Researcher: The target is the antirepressor protein C-terminal domain-containing protein from Runella.
Target sequence: MKIKLKELLKDSYSMKETAELLGFKNRAMMFSFLRRYNIINGSLPAREFLIMEYFDVQNYKIRNRKGECFKAVPLIRVTQAGVKFIEDLHHLLTKDQYAPHFTQK
Starting binder sequence: MSKKEKLQKKLEELYKKYRAGMNELNRLYVEALKKNPGKSKELKEKAKALFLELHKMFMEKAKEMIKEFLNQ

Folding the sequences together gives this model.
Amino acid sequence: MKIKLKELLKDSYSMKETAELLGFKNRAMMFSFLRRYNIINGSLPAREFLIMEYFDVQNYKIRNRKGECFKAVPLIRVTQAGVKFIEDLHHLLTKDQYAPHFTQK
Amino acid sequence: MSKKEKLQKKLEELYKKYRAGMNELNRLYVEALKKNPGKSKELKEKAKALFLELHKMFMEKAKEMIKEFLNQ
């Protein structure tokens, strides 16, 4: 079984998990798509998609041995609504316009 | 240009209009926050509703374009 029931009940997904769920070749290909259509600006989702709650950003601080933060890495989480948004947009804009979910409600 | 390529181009043009509308809504939201700093939660909920409505309009129009293309 390729999908675990626990993954179906998750509140959010990593970018890697989202790419795998939606059939992108890898995380980088999904990032390229999202940047092309200005859903992600650089390494962060555009504000409107954060406000719509399609994404959630967590800043993970990396600390040196003194406990001082020397790097902050944004961790993008994708909500269930965000996964559907990316799926719909990818099918709409990348040649899968004929998929059943676009021709039926 | 093929019919499929023409549809794709129309969908990308629609997407650009959608993003432009969101950019304008973002501008209005920021200005409202500056004029009403004590109402940030209320204004965010209004902005969220407007973004979602614009997204719904975009998806509905895109589906209509696909439906019309398939009926040719």

Modeller: The structures and binding effects discussed here are all computed from structure-based predictions; none is measured.

Researcher: The first mutation is A62M, on the binder's helix 2. Predict the direction in which it shifts affinity for the target.

Modeller: Downward; affinity likely drops, so the starting design stays the current lead. A62 is a small residue resting against the target's helical L92. M62 reaches both L92 and L93, but binder residues L11 and F58 lose L92, and Y15 loses L93. The likely reason is size: the longer side chain seems to take leucine surface that its neighbours were using.

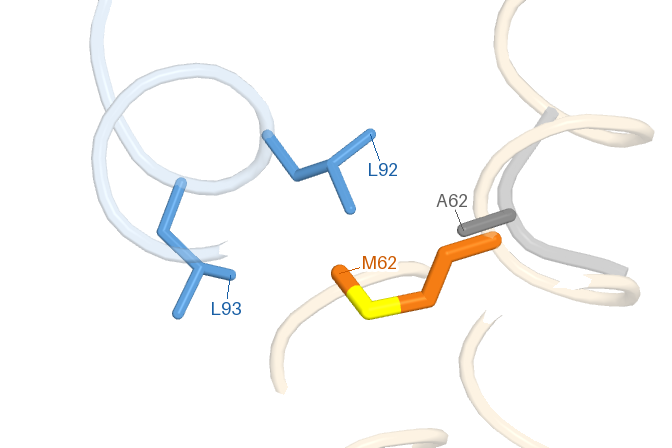
Close-up of A62M with the target's L92 and L93; the old side chain is gray, the new one orange and the target's residues blue. Dashes in these pictures mark polar contacts in a single prediction; the discussion ignores those that don't recur across predictions.

Researcher: Next is Q8D/Y15I, both on the binder's helix 1. Real talk, is the pair bad news for binding?

Modeller: Yes, predicted binding suffers badly, and the current lead stays as it was. Q8 hydrogen-bonds to the backbone of the target's L93 and to Q97, and also touches L93. D8 has only a hydrogen bond to the target's Y98. Y15 hydrogen-bonds to the backbone of Y37 and lies against Y37, L89 and L93; I15 keeps Y37 and L89 alone. Isoleucine has no hydroxyl, so the lost hydrogen bond probably matters, but this step can't divide the blame between the two mutations.

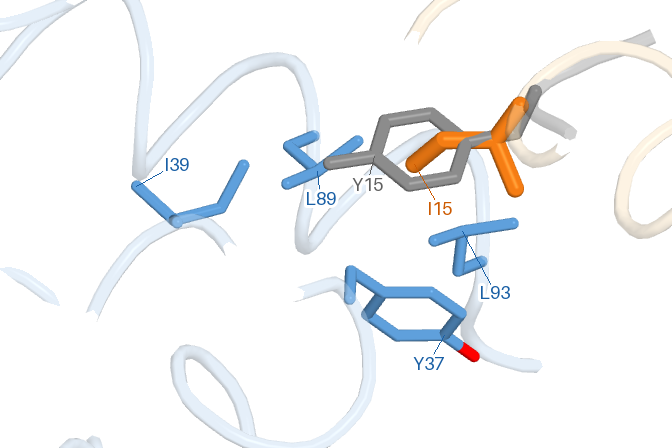
Close-up of Y15I with the target's Y37, I39, L89 and L93.

Researcher: Now H55Q, on the binder's helix 2. What is your best estimate: does it strengthen, weaken or preserve binding to the target?

Modeller: It strengthens binding, by this estimate, and becomes the current lead. H55 sits against the target's M52 and F85. Q55 gives up M52, keeps F85, and gains both contact and a hydrogen bond with Y54, a loop residue. Glutamine's polar side chain plausibly suits this spot, where a tyrosine hydroxyl lies beside nonpolar surface. Elsewhere, the binder's N26 gains a hydrogen bond to the target's R47, while L11 and F58 lose L92.

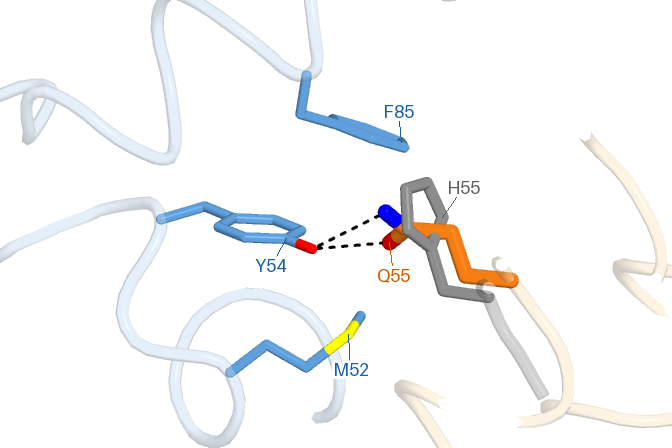
Close-up of H55Q with the target's M52, Y54 and F85.

Researcher: From that lead, take Q55N/F58V, both on helix 2. Does the pair weaken or strengthen the binder's grip on the target?

Modeller: It weakens the predicted grip by a wide margin, so Q55 and F58 stay. N55 still hydrogen-bonds to the target's Y54 and touches F85, but no longer lies against Y54. F58 covers the target's L89, whereas V58 has no steady contact with the target. Both replacements are shorter, which probably leaves surface uncovered. The mutations come together, so neither can be blamed alone.

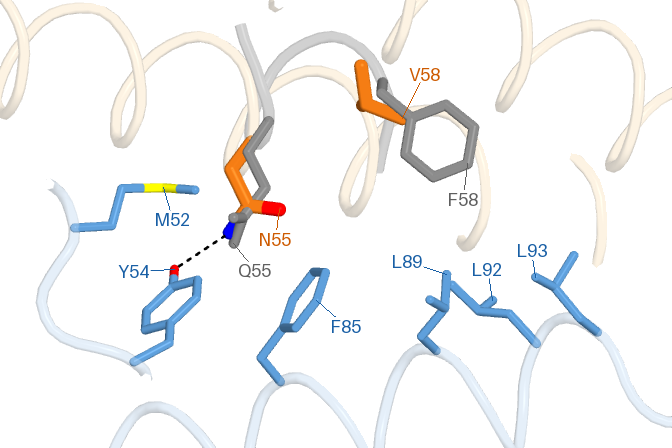
Close-up of Q55N/F58V with the target's M52, Y54, F85, L89, L92 and L93.

Researcher: Back on helix 1, the step is K4Y/E12M. Is it harmful or helpful to the complex with the target?

Modeller: Harmful, by prediction, and the current lead is kept. K4 forms a salt bridge with the target's D96; Y4 only grazes D96 and Y98. E12 pairs with the target's R36, hydrogen-bonds to Y37 and touches it; M12 keeps just the Y37 contact. Two charged partners are lost at once, a plausible cause, though the step doesn't show which loss counts.

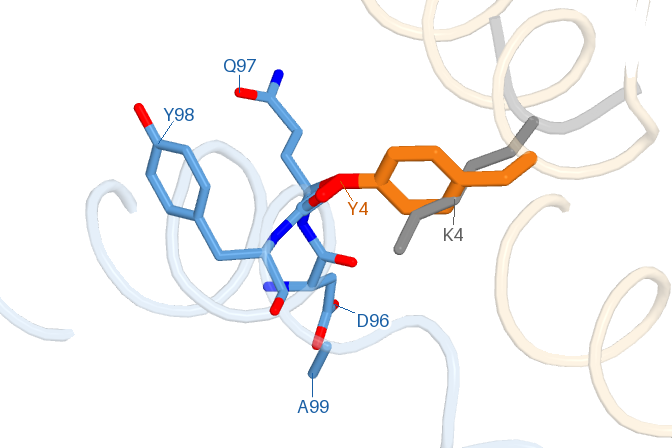
Close-up of K4Y with the target's D96, Q97, Y98 and A99.

Researcher: F69Y is near the end of helix 2. Claim: this variant and the current lead bind the target about equally. True or false?

Modeller: True, about equally, as far as the predictions can tell; the lead keeps F69. In the lead, F69 has no steady contact with the target. Y69 settles against the target's Y98, yet the added contact brings no visible gain. The contacts don't say why.

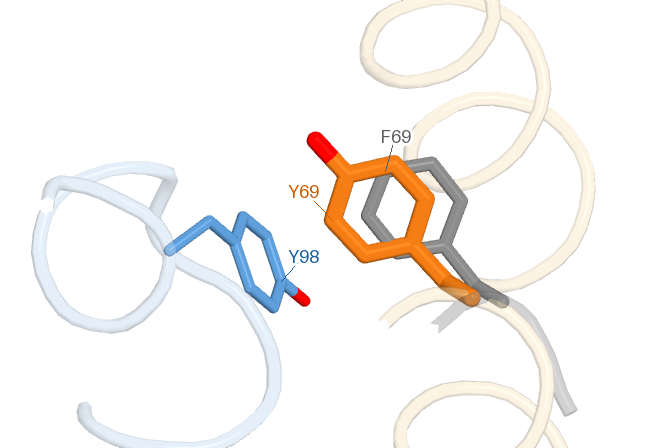
Close-up of F69Y with the target's Y98.

Researcher: The next step is R19K/A62Q, one mutation on each helix. Predict the direction in which it shifts affinity for the target.

Modeller: Downward; affinity likely drops sharply, and the current lead stands. R19 does several jobs: it hydrogen-bonds to the backbone of the target's N38, forms a salt bridge with E48 and lies against F49. A62 touches L92. The variant's placement on the target is too uncertain for its new contacts to be read. Lysine keeps the positive charge of arginine, so charge alone may not be enough at position 19, but the A62Q change clouds that inference.

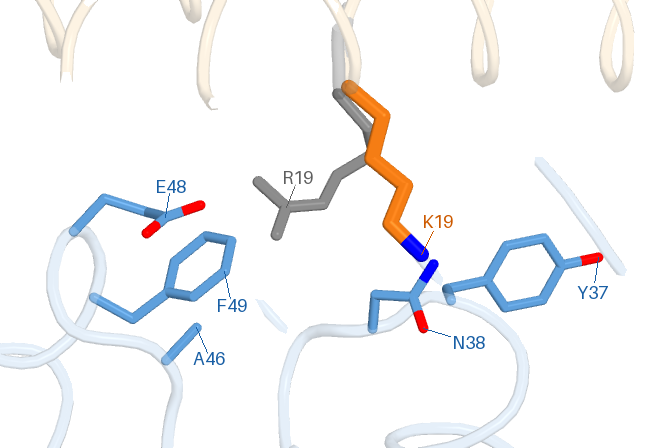
Close-up of R19K, the variant laid onto the earlier design's pose, with the target's Y37, N38, A46, E48 and F49.

Researcher: Then F51K, on helix 2. Is it bad news for binding?

Modeller: Yes, predicted binding suffers heavily, and F51 stays in the lead. F51 spreads over the target's E48, I51 and M52, all in a helix. K51 touches only M52, and the binder's N26 and Y29 both lose R47. A charged side chain is probably a poor match for the nonpolar I51 and M52, even with the acidic E48 close by.

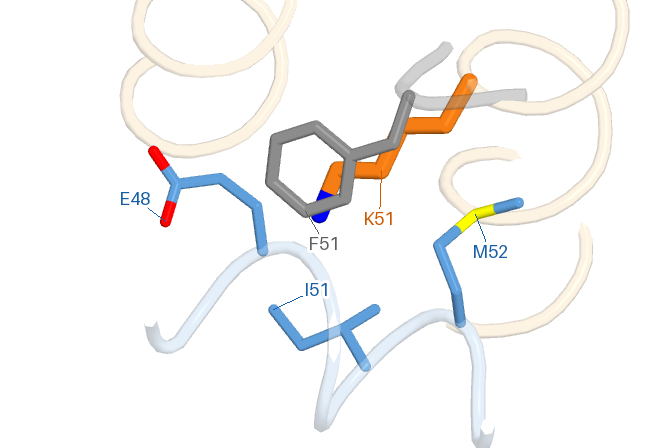
Close-up of F51K with the target's E48, I51 and M52.

Researcher: Y15I returns, this time alone. Would you say it strengthens, weakens or preserves binding?

Modeller: It weakens binding, by this estimate, and Y15 is retained. I15 still touches the target's Y37, L89 and L93, so the nonpolar contacts survive. What goes is the tyrosine's hydrogen bond to the backbone of Y37, and the binder's Q8 also loses its hydrogen bond to the backbone of L93. The missing hydroxyl is the likeliest reason. The drop looks smaller than when Y15I came with Q8D, though that pair was tried on an earlier lead.

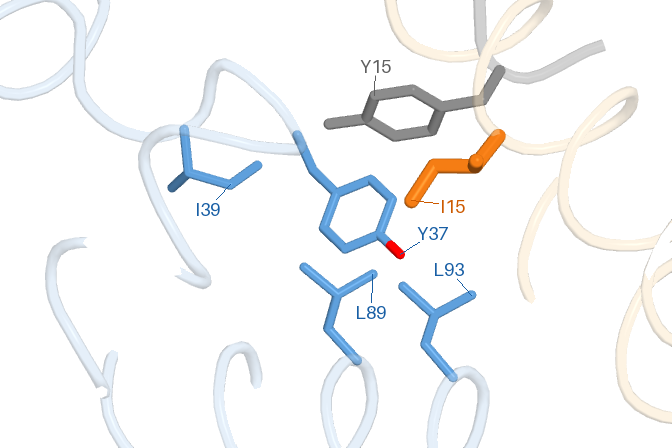
Close-up of Y15I with the target's Y37, I39, L89 and L93.

Researcher: What about E12Q, on helix 1: does it weaken or strengthen the grip on the target?

Modeller: Neither; the predicted grip is essentially unchanged, and E12 remains in the lead. Q12 loses the salt bridge with the target's R36 and the hydrogen bond to Y37, leaving only slight contact with Y37 and L93. That looks costly, but no cost appears. The binder's F58 does gain L92, which may compensate; the contacts don't settle it.

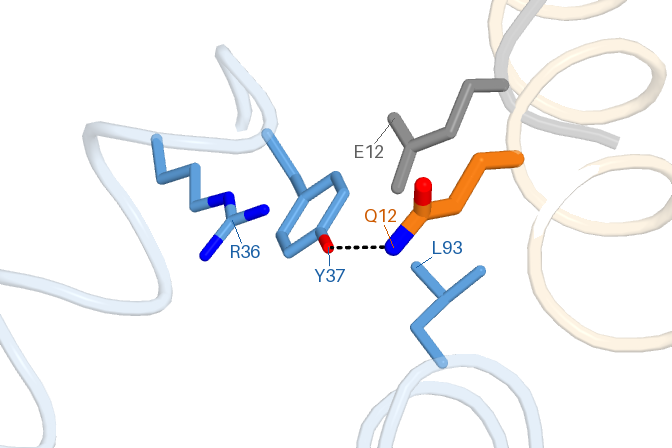
Close-up of E12Q with the target's R36, Y37 and L93.

Researcher: L52S/K63R puts two mutations on helix 2. Harmful or helpful to the complex?

Modeller: Neither; roughly neutral by prediction, with the current lead unchanged. L52 touches the target's M52, and the smaller, polar S52 still does. K63 has only slight contact with L92, while R63 forms a salt bridge with the target's D88. A small loss at one position could be hidden by a small gain at the other, so neither mutation can be called neutral by itself.

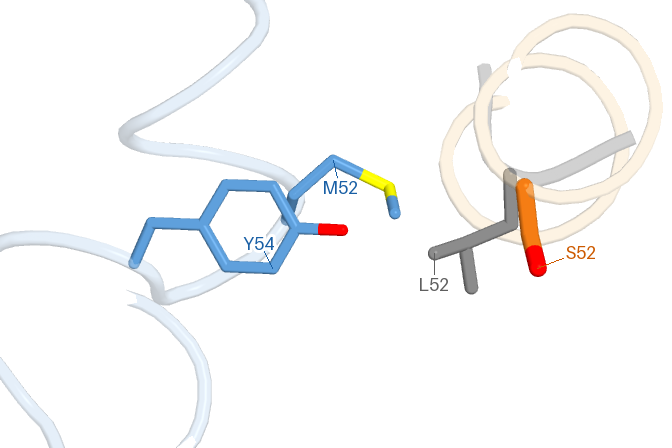
Close-up of L52S with the target's M52 and Y54.

Researcher: Now N26D on helix 1 together with K44P on helix 2. Claim: the variant and the current lead bind the target about equally. True or false?

Modeller: True, about equally, in the predictions, and the lead is not replaced. N26 hydrogen-bonds to the target's R47. D26 forms a salt bridge with R47 but also sits near E48, which carries the same negative charge. K44 rests on I51, and P44 barely reaches it. The attraction to R47 may be offset by the repulsion from E48 or by the weaker contact at 44; the pair doesn't separate these.

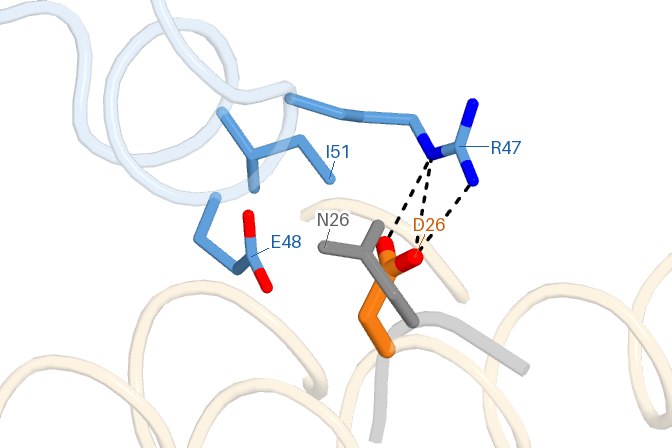
Close-up of N26D with the target's R47, E48 and I51.

Researcher: Next, R19L/K48P, again one mutation per helix. Which way does it shift affinity?

Modeller: Downward; affinity likely falls a long way, and the current lead holds. R19 has the backbone of N38, E48 and F49 as its partners on the target. K48 touches I51 and M52 and forms a salt bridge with E53. The variant has no reliably predicted placement, so its contacts can't be compared. Leucine and proline carry no charge, so neither can replace the salt bridges, a probable part of the loss. The share of each mutation stays unknown.

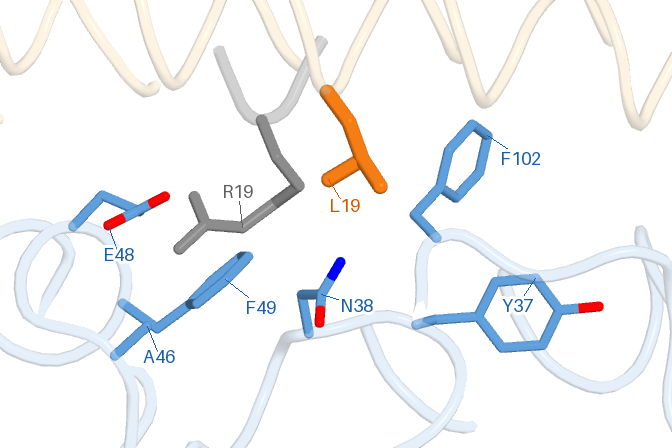
Close-up of R19L with the target's Y37, N38, A46, E48, F49 and F102.

Researcher: K4T is a single mutation near the start of helix 1. Is it bad news for binding?

Modeller: No, it's neutral news in the predictions, and K4 stays in the lead. K4 has a salt bridge with the target's D96. T4 gives that up and touches Y98 instead, where the binder's L11 and I66 also gain contact. These new contacts may make up for the lost charge pair.

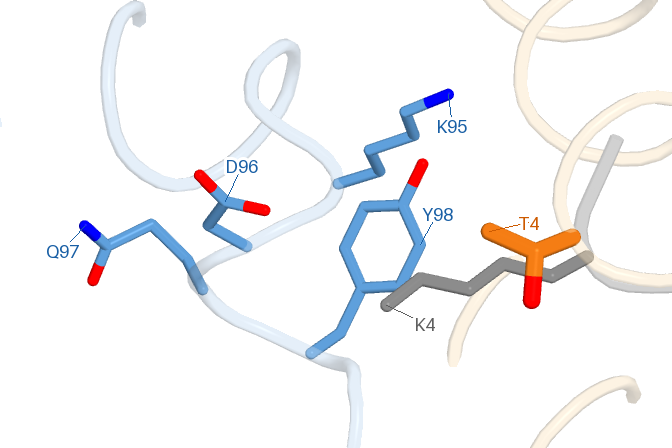
Close-up of K4T with the target's K95, D96, Q97 and Y98.

Researcher: Then Q8F on helix 1 with F51M on helix 2. Your best estimate: stronger, weaker or preserved binding?

Modeller: Stronger, by this estimate, and the double mutant becomes the current lead. Q8 has a hydrogen bond to the backbone of the target's L93; F8 replaces it with contact against L93 and K95. M51 keeps all three of F51's neighbours, E48, I51 and M52. Phenylalanine's larger nonpolar surface probably suits L93, but the gain belongs to the pair, since neither mutation is tested alone. Around them, the binder's K44 gains a salt bridge with E53, while N26 and Y29 lose R47.

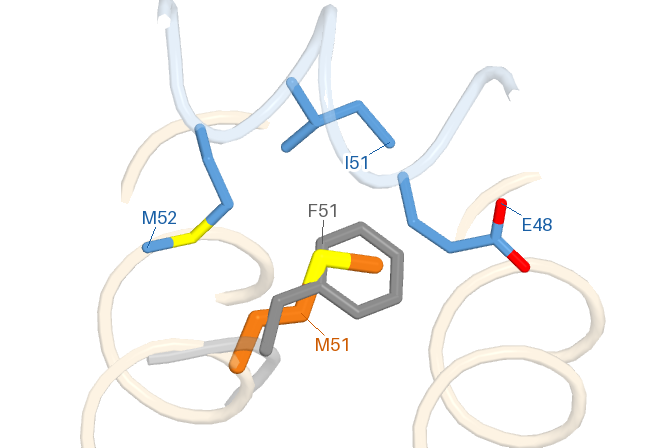
Close-up of F51M with the target's E48, I51 and M52.

Researcher: On that lead, K63W swaps a charged side chain on helix 2 for a large aromatic one. Does it weaken or strengthen the grip?

Modeller: Neither, the predicted grip is essentially unchanged, so K63 stays. K63 only grazes the target's L92; W63 lies against L92 and F102. The extra aromatic contact earns no clear benefit, and the contacts don't explain why.

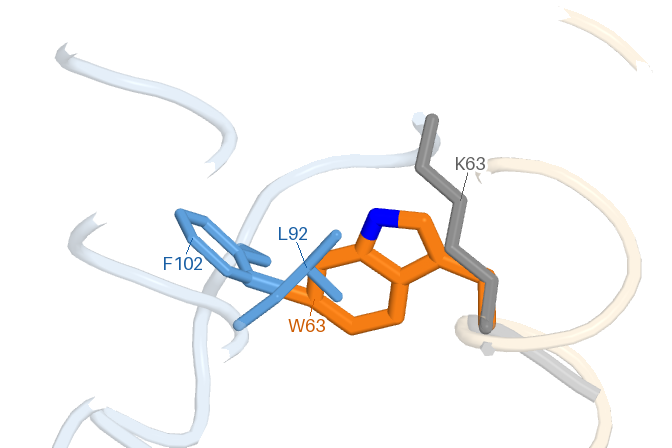
Close-up of K63W with the target's L92 and F102.

Researcher: Which design is the overall best?

Modeller: The one carrying H55Q, Q8F and F51M, predicted to bind far better than the starting design.
Final binder sequence: MSKKEKLFKKLEELYKKYRAGMNELNRLYVEALKKNPGKSKELKEKAKALMLELQKMFMEKAKEMIKEFLNQ

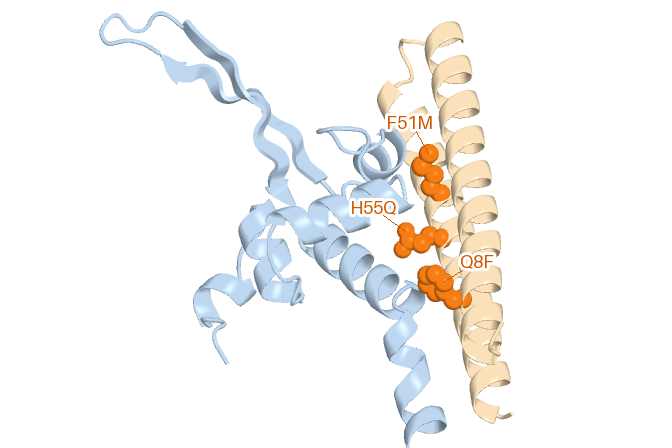
The whole final complex, target pale blue and binder pale orange, with the side chains that differ from the start as orange spheres.

Researcher: So what does this target want from a binder?

Modeller: The predictions favor two helices that cover its nonpolar helical surface and place polar groups at particular points along the edge. On helix 1, position 15 wants a tyrosine: isoleucine keeps the nonpolar contacts but loses the hydrogen bond to Y37's backbone, and is predicted worse even alone. Position 19 appears to want arginine, for N38, E48 and F49. Lysine and leucine both go with large losses there, though each came with a second mutation. Position 8 seems to accept phenylalanine against L93 and K95, and aspartate looks risky; both were tried only in pairs.

Researcher: And on helix 2?

Modeller: Position 51 wants a large nonpolar side chain over I51 and M52. Phenylalanine and methionine both serve in leading designs, while lysine is strongly disfavored. Position 55 favors glutamine, which reaches Y54 and F85. Position 58 probably needs the bulk of phenylalanine over L89, although valine was tried only alongside Q55N. Position 62 is best kept small beside L92, as methionine alone is predicted to hurt.

Researcher: Where is there freedom, and what should be avoided?

Modeller: K4T, E12Q, F69Y and K63W are each predicted neutral alone, so those positions look tolerant, though K4Y and E12M together are not. Avoid charge facing the I51 and M52 surface, extra bulk at 62, and any swap at 15 that drops the hydroxyl. Don't count contacts as if each one adds affinity: several mutations here gain a contact and no predicted benefit.